Engineer: How does a minibinder grip a site where leucines, a proline and aromatic rings lie among charged side chains and exposed backbone? It has to cover the greasy groups without leaving the polar ones short of partners. The target is a helix-turn-helix transcriptional regulator from Pseudomonadota.

Target sequence: IEAGIVERVRAALLELIPGGLATAEDVARSLAISKRTLQRRLGEEGASFKAVLADVRERLAWHYLDRSDLPYSQIAFLLGYQDPNSFFRAFSTWTGMTPDAARTRATR

Starting binder: SEELRREIERIVEEFARELRARFGGADPATIERVIEEFRSILRAHPRLASGKQPKRLMERMMKWSRPELTRPPSQ

Predicted complex (target, then binder):
């Protein structure tokens, strides 16, 4: 069973994001295709690179919140954001709460 | 894994040297906090220390911390 392009992009991002390599160019290189081909194939599955990246970032955010005591700014750094406030805004959009509230509520 | 801990500390020491060289005029407490943040990140995600990425990670951390490290003197 072969994975579609969205799943291959997700897998690549899981490996690339902690090292700060989260651009469409980085992922296309990892998959040995051009950026144009990557974006076309994503579109054929109803996705965009930006949307897939946001989904992976949210999943990783929960991963770090659940398994570590890292300060939220360090989580933002690991997710490839340019600054902590960008992460806080994205997290609020995804969940409707602050990272602190989410970590306290989850108690995992 | 003592080897991994030693590698992490080697990378942190290199970061500290580069940080002090580039931002030697910054508040010393801020410099030490940035170094400790970098160490904490590597300890929480040790695979970043063993790949081909330490130099990229150092540059990312310097850019991330630059506003605080380059804050103008109090006026």
């Amino acid at each position: 069973i072969e994975a579609g392009i969205v799943e291959r992009v997700r897998a690549a991002l899981l490996e690339l994001i902690p090292g700060g390599l989260a651009t469409a160019e980085d992922v296309a290189r990892s998959l040995a295709i051009s950026k144009r081909t990557l974006q076309r194939r994503l579109g054929e599955e109803g996705a965009s690179f930006k949307a897939v990246l946001a989904d992976v970032r949210e999943r990783l955010a929960w991963h770090y919140l659940d398994r570590s005591d890292l300060p939220y700014s360090q989580i933002a750094f690991l997710l490839g954001y340019q600054d902590p406030n960008s992460f806080f805004r994205a997290f609020s959009t995804w969940t409707g709460m602050t990272p602190d509230a989410a970590r306290t509520r989850a108690t995992r | 894994s003592e080897e991994l801990r030693r590698e992490i500390e080697r990378i942190v020491e290199e970061f500290a040297r580069e940080l002090r060289a580039r931002f030697g005029g910054a508040d010393p407490a801020t410099i030490e906090r940035v170094i400790e943040e970098f160490r904490s990140i590597l300890r929480a995600h040790p695979r970043l220390a063993s790949g081909k990425q330490p130099k990229r990670l150092m540059e990312r951390m310097m850019k991330w911390s630059r506003p605080e490290l380059t804050r103008p003197p109090s006026q």

Analyst: We can compare each round of mutations with the template, meaning the best design so far. All structures and binding effects here are computed, not measured, and may be mistaken.

Engineer: What does Leu57Phe+Arg60Val do in the binder's third helix?

Analyst: Computed binding goes down sharply. In the template, both residues rest against target Phe77, and Arg60 also hydrogen-bonds to its backbone and touches target Gly80. Valine's side chain cannot make that bond, but the variant has no reliable placement, and either mutation could be responsible.

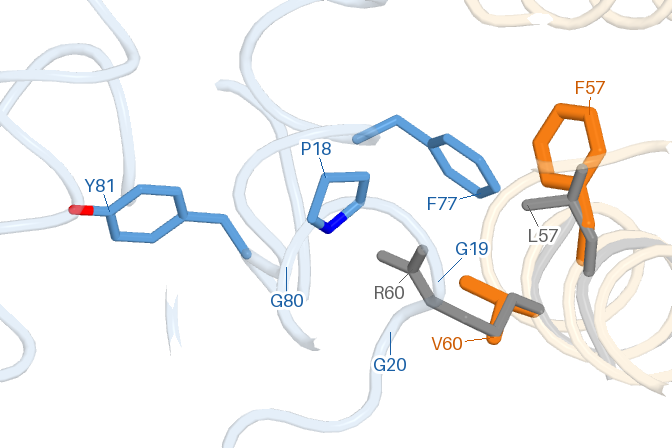
Arg60Val and Leu57Phe overlaid on the earlier pose near target Pro18, Phe77 and Gly80, with old side chains gray, new ones orange and target residues blue. Dashes in these pictures mark polar contacts in a single prediction; the text follows the consensus of the predictions, so the two can differ.

Engineer: And Arg56Leu+Trp64Lys, on the same helix?

Analyst: Predicted affinity decreases. Leucine keeps the contact with target Leu21. Tryptophan spreads across target Ala76, Phe77, Gln82, Asp83 and Pro84, whereas lysine retains only Phe77. That shrinking footprint may contribute, despite a new hydrogen bond from binder Gln53 to the target's Glu15 backbone.

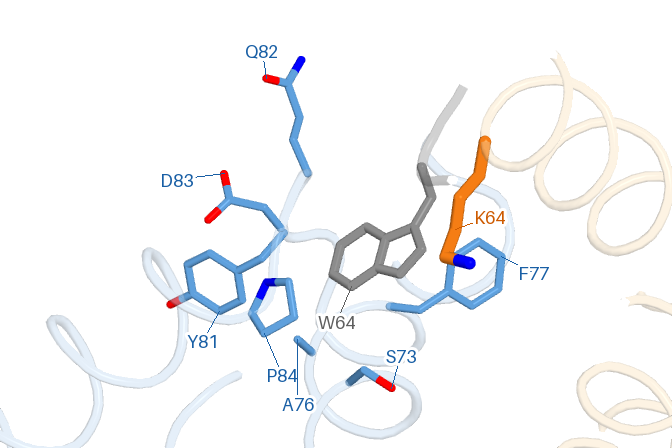
Trp64Lys beside target Ala76, Phe77, Gln82, Asp83 and Pro84.

Engineer: How about His45Ser+Gln53Ile, in the connecting loop and third helix respectively?

Analyst: That is a predicted gain, and the pair enters the template. Histidine grazes target Pro18 and Tyr64, while serine grazes target Tyr64 and Leu78. Neither residue at binder position 53 has a persistent partner here, so the contacts leave the gain unexplained.

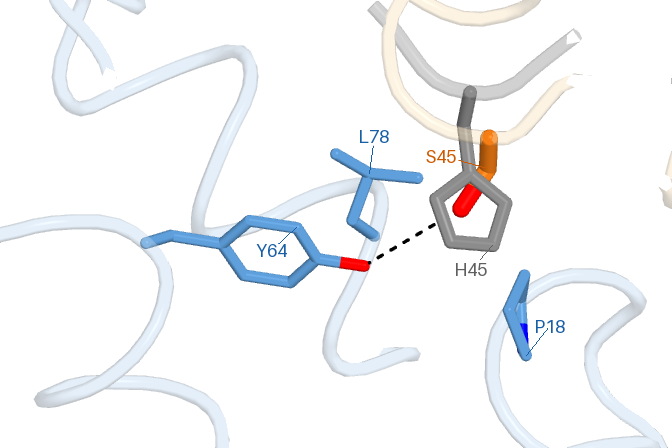
His45Ser near target Pro18, Tyr64 and Leu78.

Engineer: What follows from Glu37Leu+Ser45Asp, in the second helix and that loop?

Analyst: The pair is computed to be unfavorable. Leucine lies against target Gln74 and Phe77, where glutamate only brushes Gln74, and aspartate turns serine's faint contact with target Tyr64 into a hydrogen bond. However, binder Ile41 loses target Gln74, and binder Arg56, though pairing with target Asp26, approaches the like charge of target Arg29. Those shifts, or stripping water from aspartate, may outweigh the additions.

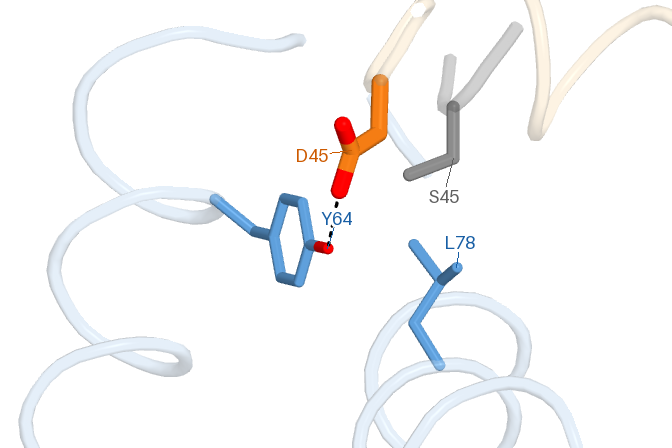
Ser45Asp with target Tyr64 and Leu78.

Engineer: What about Ala44Leu alone, in the second helix?

Analyst: It is expected to hurt. Leucine keeps alanine's contact with target Leu70 and adds target Tyr64, while binder Trp64 reaches target Ser73. But binder Ile41 again leaves target Gln74, suggesting that the extra bulk disturbs how the helix sits.

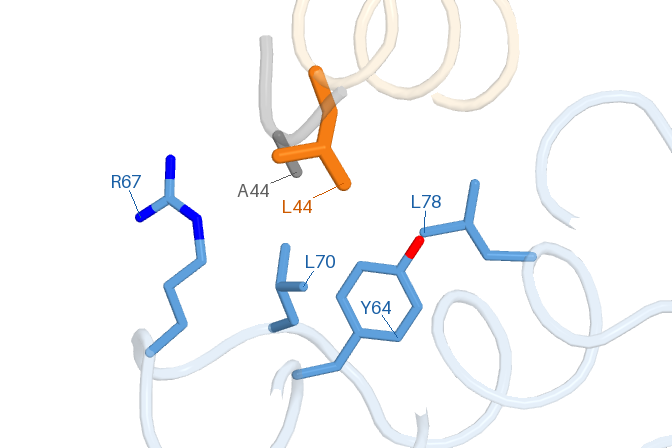
Ala44Leu among target Tyr64, Arg67, Leu70 and Leu78.

Engineer: Back on the third helix, how does Arg56Glu+Arg60Phe fare?

Analyst: It brings a large predicted loss, with no dependable bound arrangement. The template's Arg56 leans on target Leu21, and its Arg60 hydrogen-bonds to the backbone of target Pro18, Phe77 and Tyr81. A phenyl ring cannot donate those bonds, although the charge reversal at 56 may also matter.

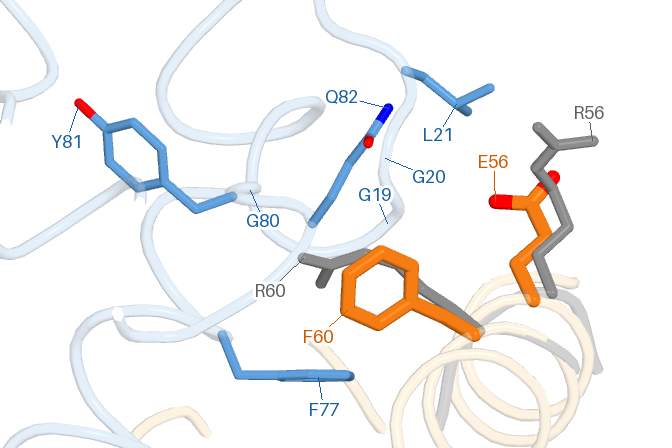
Arg60Phe and Arg56Glu superimposed on the earlier pose near target Gly19, Leu21, Phe77 and Tyr81.

Engineer: Does Arg47Gly in the loop change anything?

Analyst: Computed binding is about level, so the template keeps arginine. Its contact with target Glu15 disappears with glycine, which suggests that this contact contributes little overall.

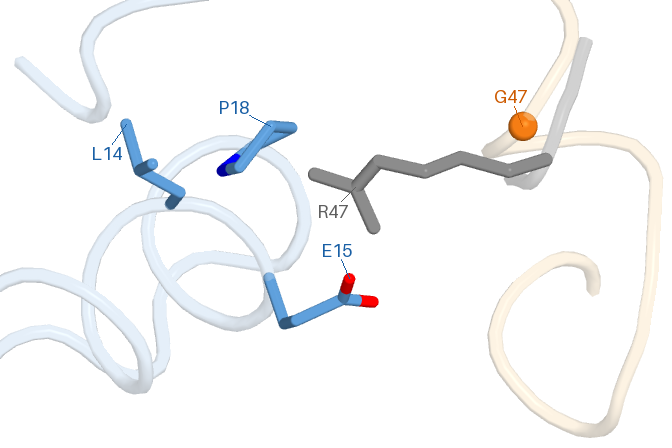
Arg47Gly near target Leu14, Glu15 and Pro18.

Engineer: And Ser40Gln+Met61Val, across the second and third helices?

Analyst: Predicted affinity decreases greatly. Serine only skims target Leu70 and Gln74, whereas glutamine hydrogen-bonds to Gln74. Valine, like methionine, meets target Phe77, so the contacts offer no clear cause. Short, beta-branched valine may fit less well or weaken the helix, but its effect is not isolated.

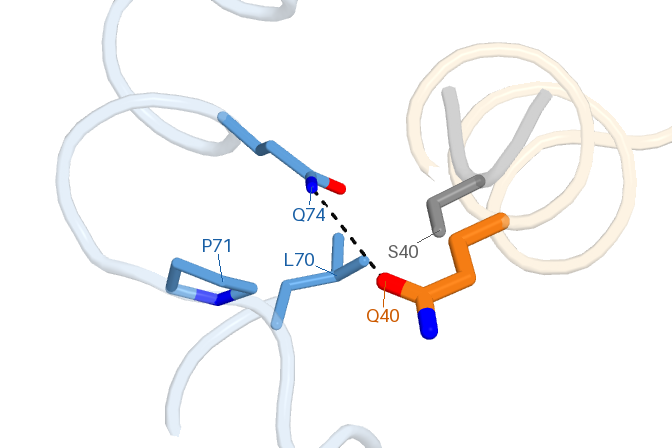
Ser40Gln beside target Leu70, Pro71 and Gln74.

Engineer: What happens with Ile41Met+Met61Leu, on those same helices?

Analyst: Computed binding goes up, and both mutations carry forward. Binder position 41 still meets target Gln74, Phe77 and Leu78, and 61 still meets Phe77. Elsewhere, binder Ser45 gains a hydrogen bond to target His63 and binder Leu48 reaches target Tyr64, although binder Arg56 and Trp64 give up some packing. Flexible methionine and helix-friendly leucine may together settle better on this hydrophobic patch.

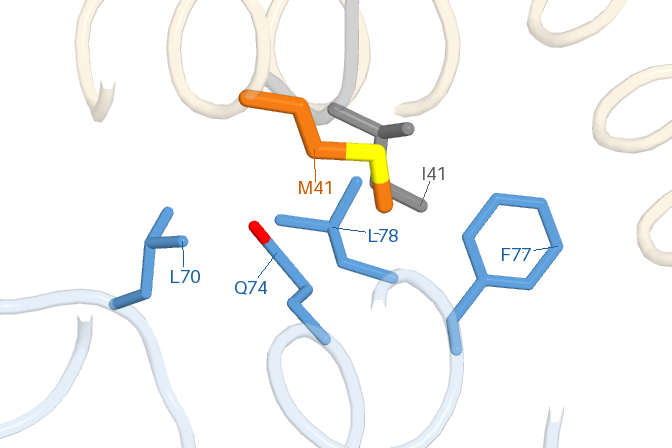
Ile41Met with target Leu70, Gln74, Phe77 and Leu78.

Engineer: What of Met41Ala+Ser74Ala, the latter in the binder's tail?

Analyst: Together they are computed to be strongly unfavorable. Ala41 loses target Phe77 and scarcely reaches Gln74 and Leu78, and the binder loop loses its bond to target His63 and some packing. The tail position has no lasting contact either way, so a gap left by methionine is the likelier cause.

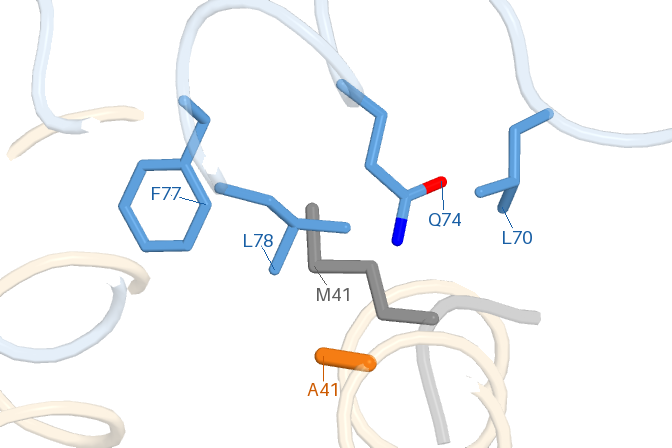
Met41Ala facing target Leu70, Gln74, Phe77 and Leu78.

Engineer: How does the round with Ala44Leu+Trp64Val turn out?

Analyst: The predicted loss is large, and the variant cannot be placed with confidence. In the template, Ala44 meets target Leu70, and Trp64 covers target Phe77 and Gln82. Ala44Leu is already unfavorable alone in an earlier template, and valine's short reach may compound that.

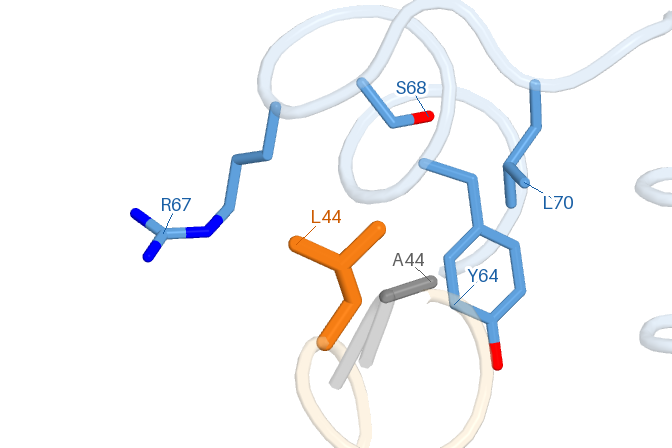
Ala44Leu overlaid on the earlier pose near target Tyr64, Arg67, Ser68 and Leu70.

Engineer: And Trp64Tyr by itself?

Analyst: Predicted affinity increases, and tyrosine joins the template. It stays against target Phe77 while giving up tryptophan's contact with target Gln82. The smaller ring may fit more comfortably, though the contacts alone do not show why.

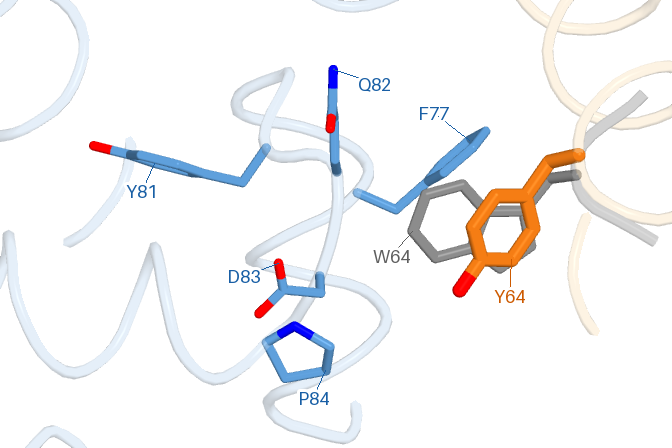
Trp64Tyr beside target Phe77, Tyr81 and Gln82.

Engineer: Next door on the third helix, what does Lys63Arg do?

Analyst: Predicted affinity is essentially unchanged, and lysine stays. Both side chains are positive and neither steadily engages the target, consistent with a neutral swap.

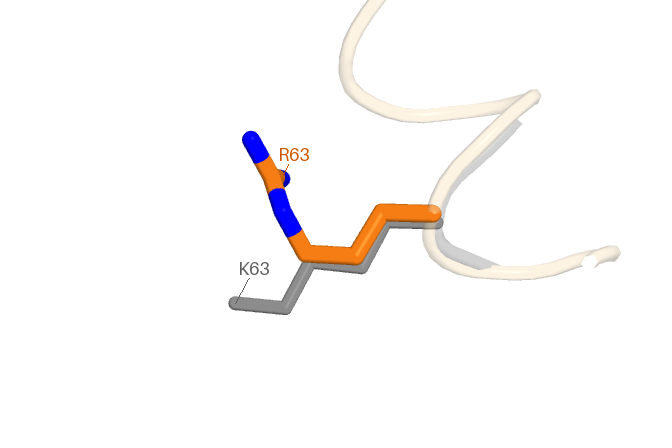
Lys63Arg, with no target residue near enough to draw.

Engineer: What about Ile53Lys, toward the start of that helix?

Analyst: Computed binding goes down. In the current template, isoleucine lies against target Glu15 and Pro18. Lysine keeps Glu15 and forms a salt bridge with it, but loses Pro18. An ion pair competing with water may not repay the lost nonpolar contact with the proline ring.

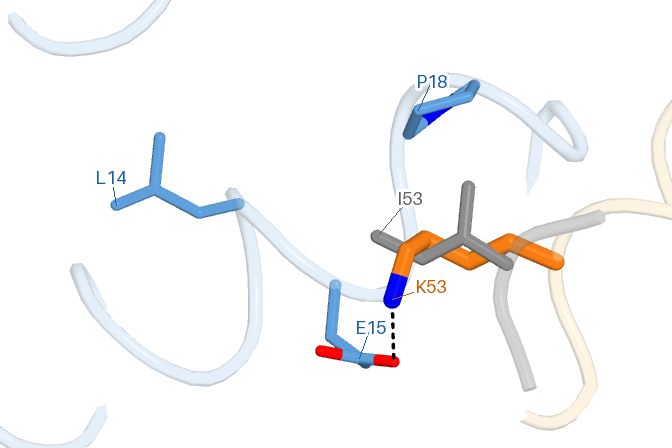
Ile53Lys near target Leu14, Glu15 and Pro18.

Engineer: How does Met41Asn+Arg47Trp compare?

Analyst: It is expected to hurt badly, and no trustworthy binding geometry emerges. The template's Arg47 only brushes target Leu14, while its Met41 covers target Gln74, Phe77 and Leu78. Short, polar asparagine probably suits that patch poorly, though a bulky tryptophan in the loop could contribute.

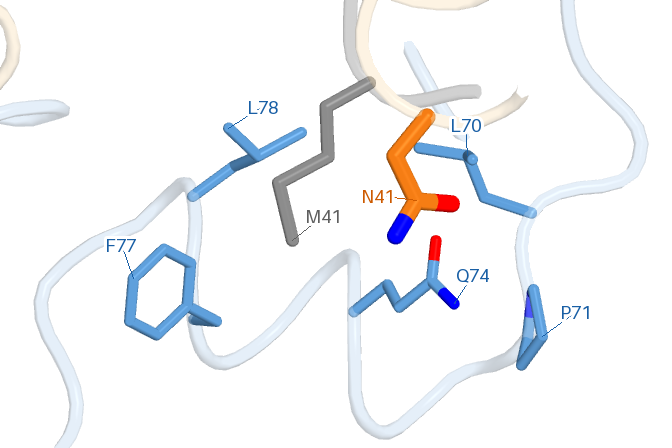
Met41Asn superimposed on the earlier pose beside target Leu70, Gln74, Phe77 and Leu78.

Engineer: And Tyr64Arg+Ser65Tyr, in the third helix?

Analyst: Computed binding holds roughly steady, so the template stands. Arginine takes over the contact with target Phe77, and binder position 65 has no steady partner either way. Binder Arg47 gains a salt bridge to target Glu15, while binder Arg60 loses target Gly80. Arginine's flat, charged end may substitute for a ring against phenylalanine.

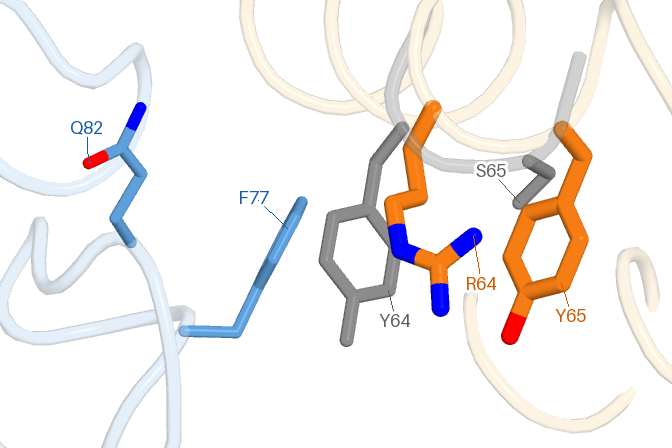
Tyr64Arg and Ser65Tyr with target Phe77 and Gln82.

Engineer: What does Arg56Gln+Arg60Gln do?

Analyst: Predicted affinity decreases steeply, leaving no reliable pose. The template's arginines hydrogen-bond to the target backbone, Arg56 at Glu15 and Arg60 at Pro18 and Phe77. Glutamine can donate hydrogen bonds too, but is shorter and uncharged, so reach or charge may matter at one or both positions.

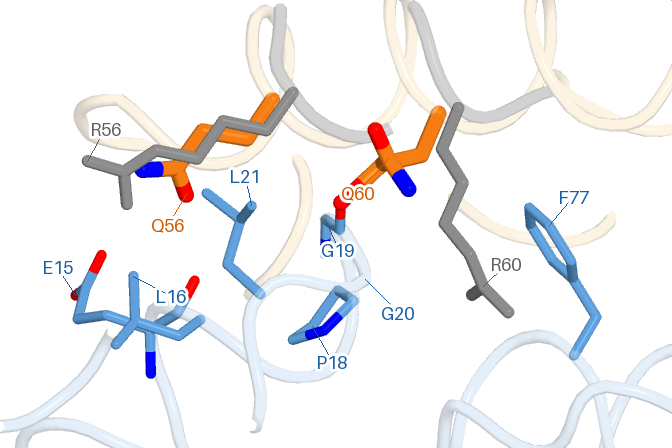
Arg60Gln and Arg56Gln overlaid on the earlier pose near target Glu15, Pro18, Gly19, Gly20 and Phe77.

Engineer: Which design is best overall?

Analyst: The one carrying Ile41Met+His45Ser+Gln53Ile+Met61Leu+Trp64Tyr. Its computed binding is far above the start's, and its interface is confidently predicted.

Final binder: SEELRREIERIVEEFARELRARFGGADPATIERVIEEFRSMLRASPRLASGKIPKRLMERLMKYSRPELTRPPSQ

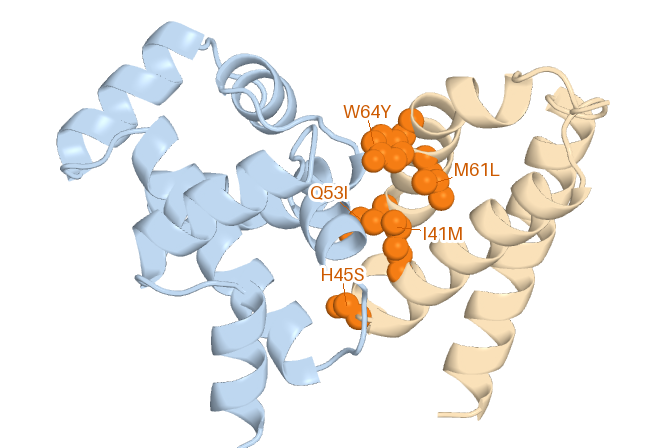
The whole final complex, with the target pale blue, the binder pale orange and side chains that differ from the start as orange spheres.

Engineer: So what does this target want from a binder?

Analyst: The predictions favor hydrophobic cover over target Phe77, Leu78 and Pro18, supplied by binder Met41, Leu48, Ile53, Leu57 and Leu61. At binder position 64 they prefer tyrosine to tryptophan, and arginine may also serve. They favor small residues at binder 44 and 45, with alanine against target Leu70 and serine bonding to target His63. They also favor keeping binder Arg60 against the target backbone, although it is only ever replaced alongside another mutation.

The things to avoid are bulk at binder 44, lysine at 53 and, judging less surely from paired mutations, short or polar residues at 41 and valine at 61 or 64. An added hydrogen bond or salt bridge does not ensure a predicted gain here, especially when packing is lost with it.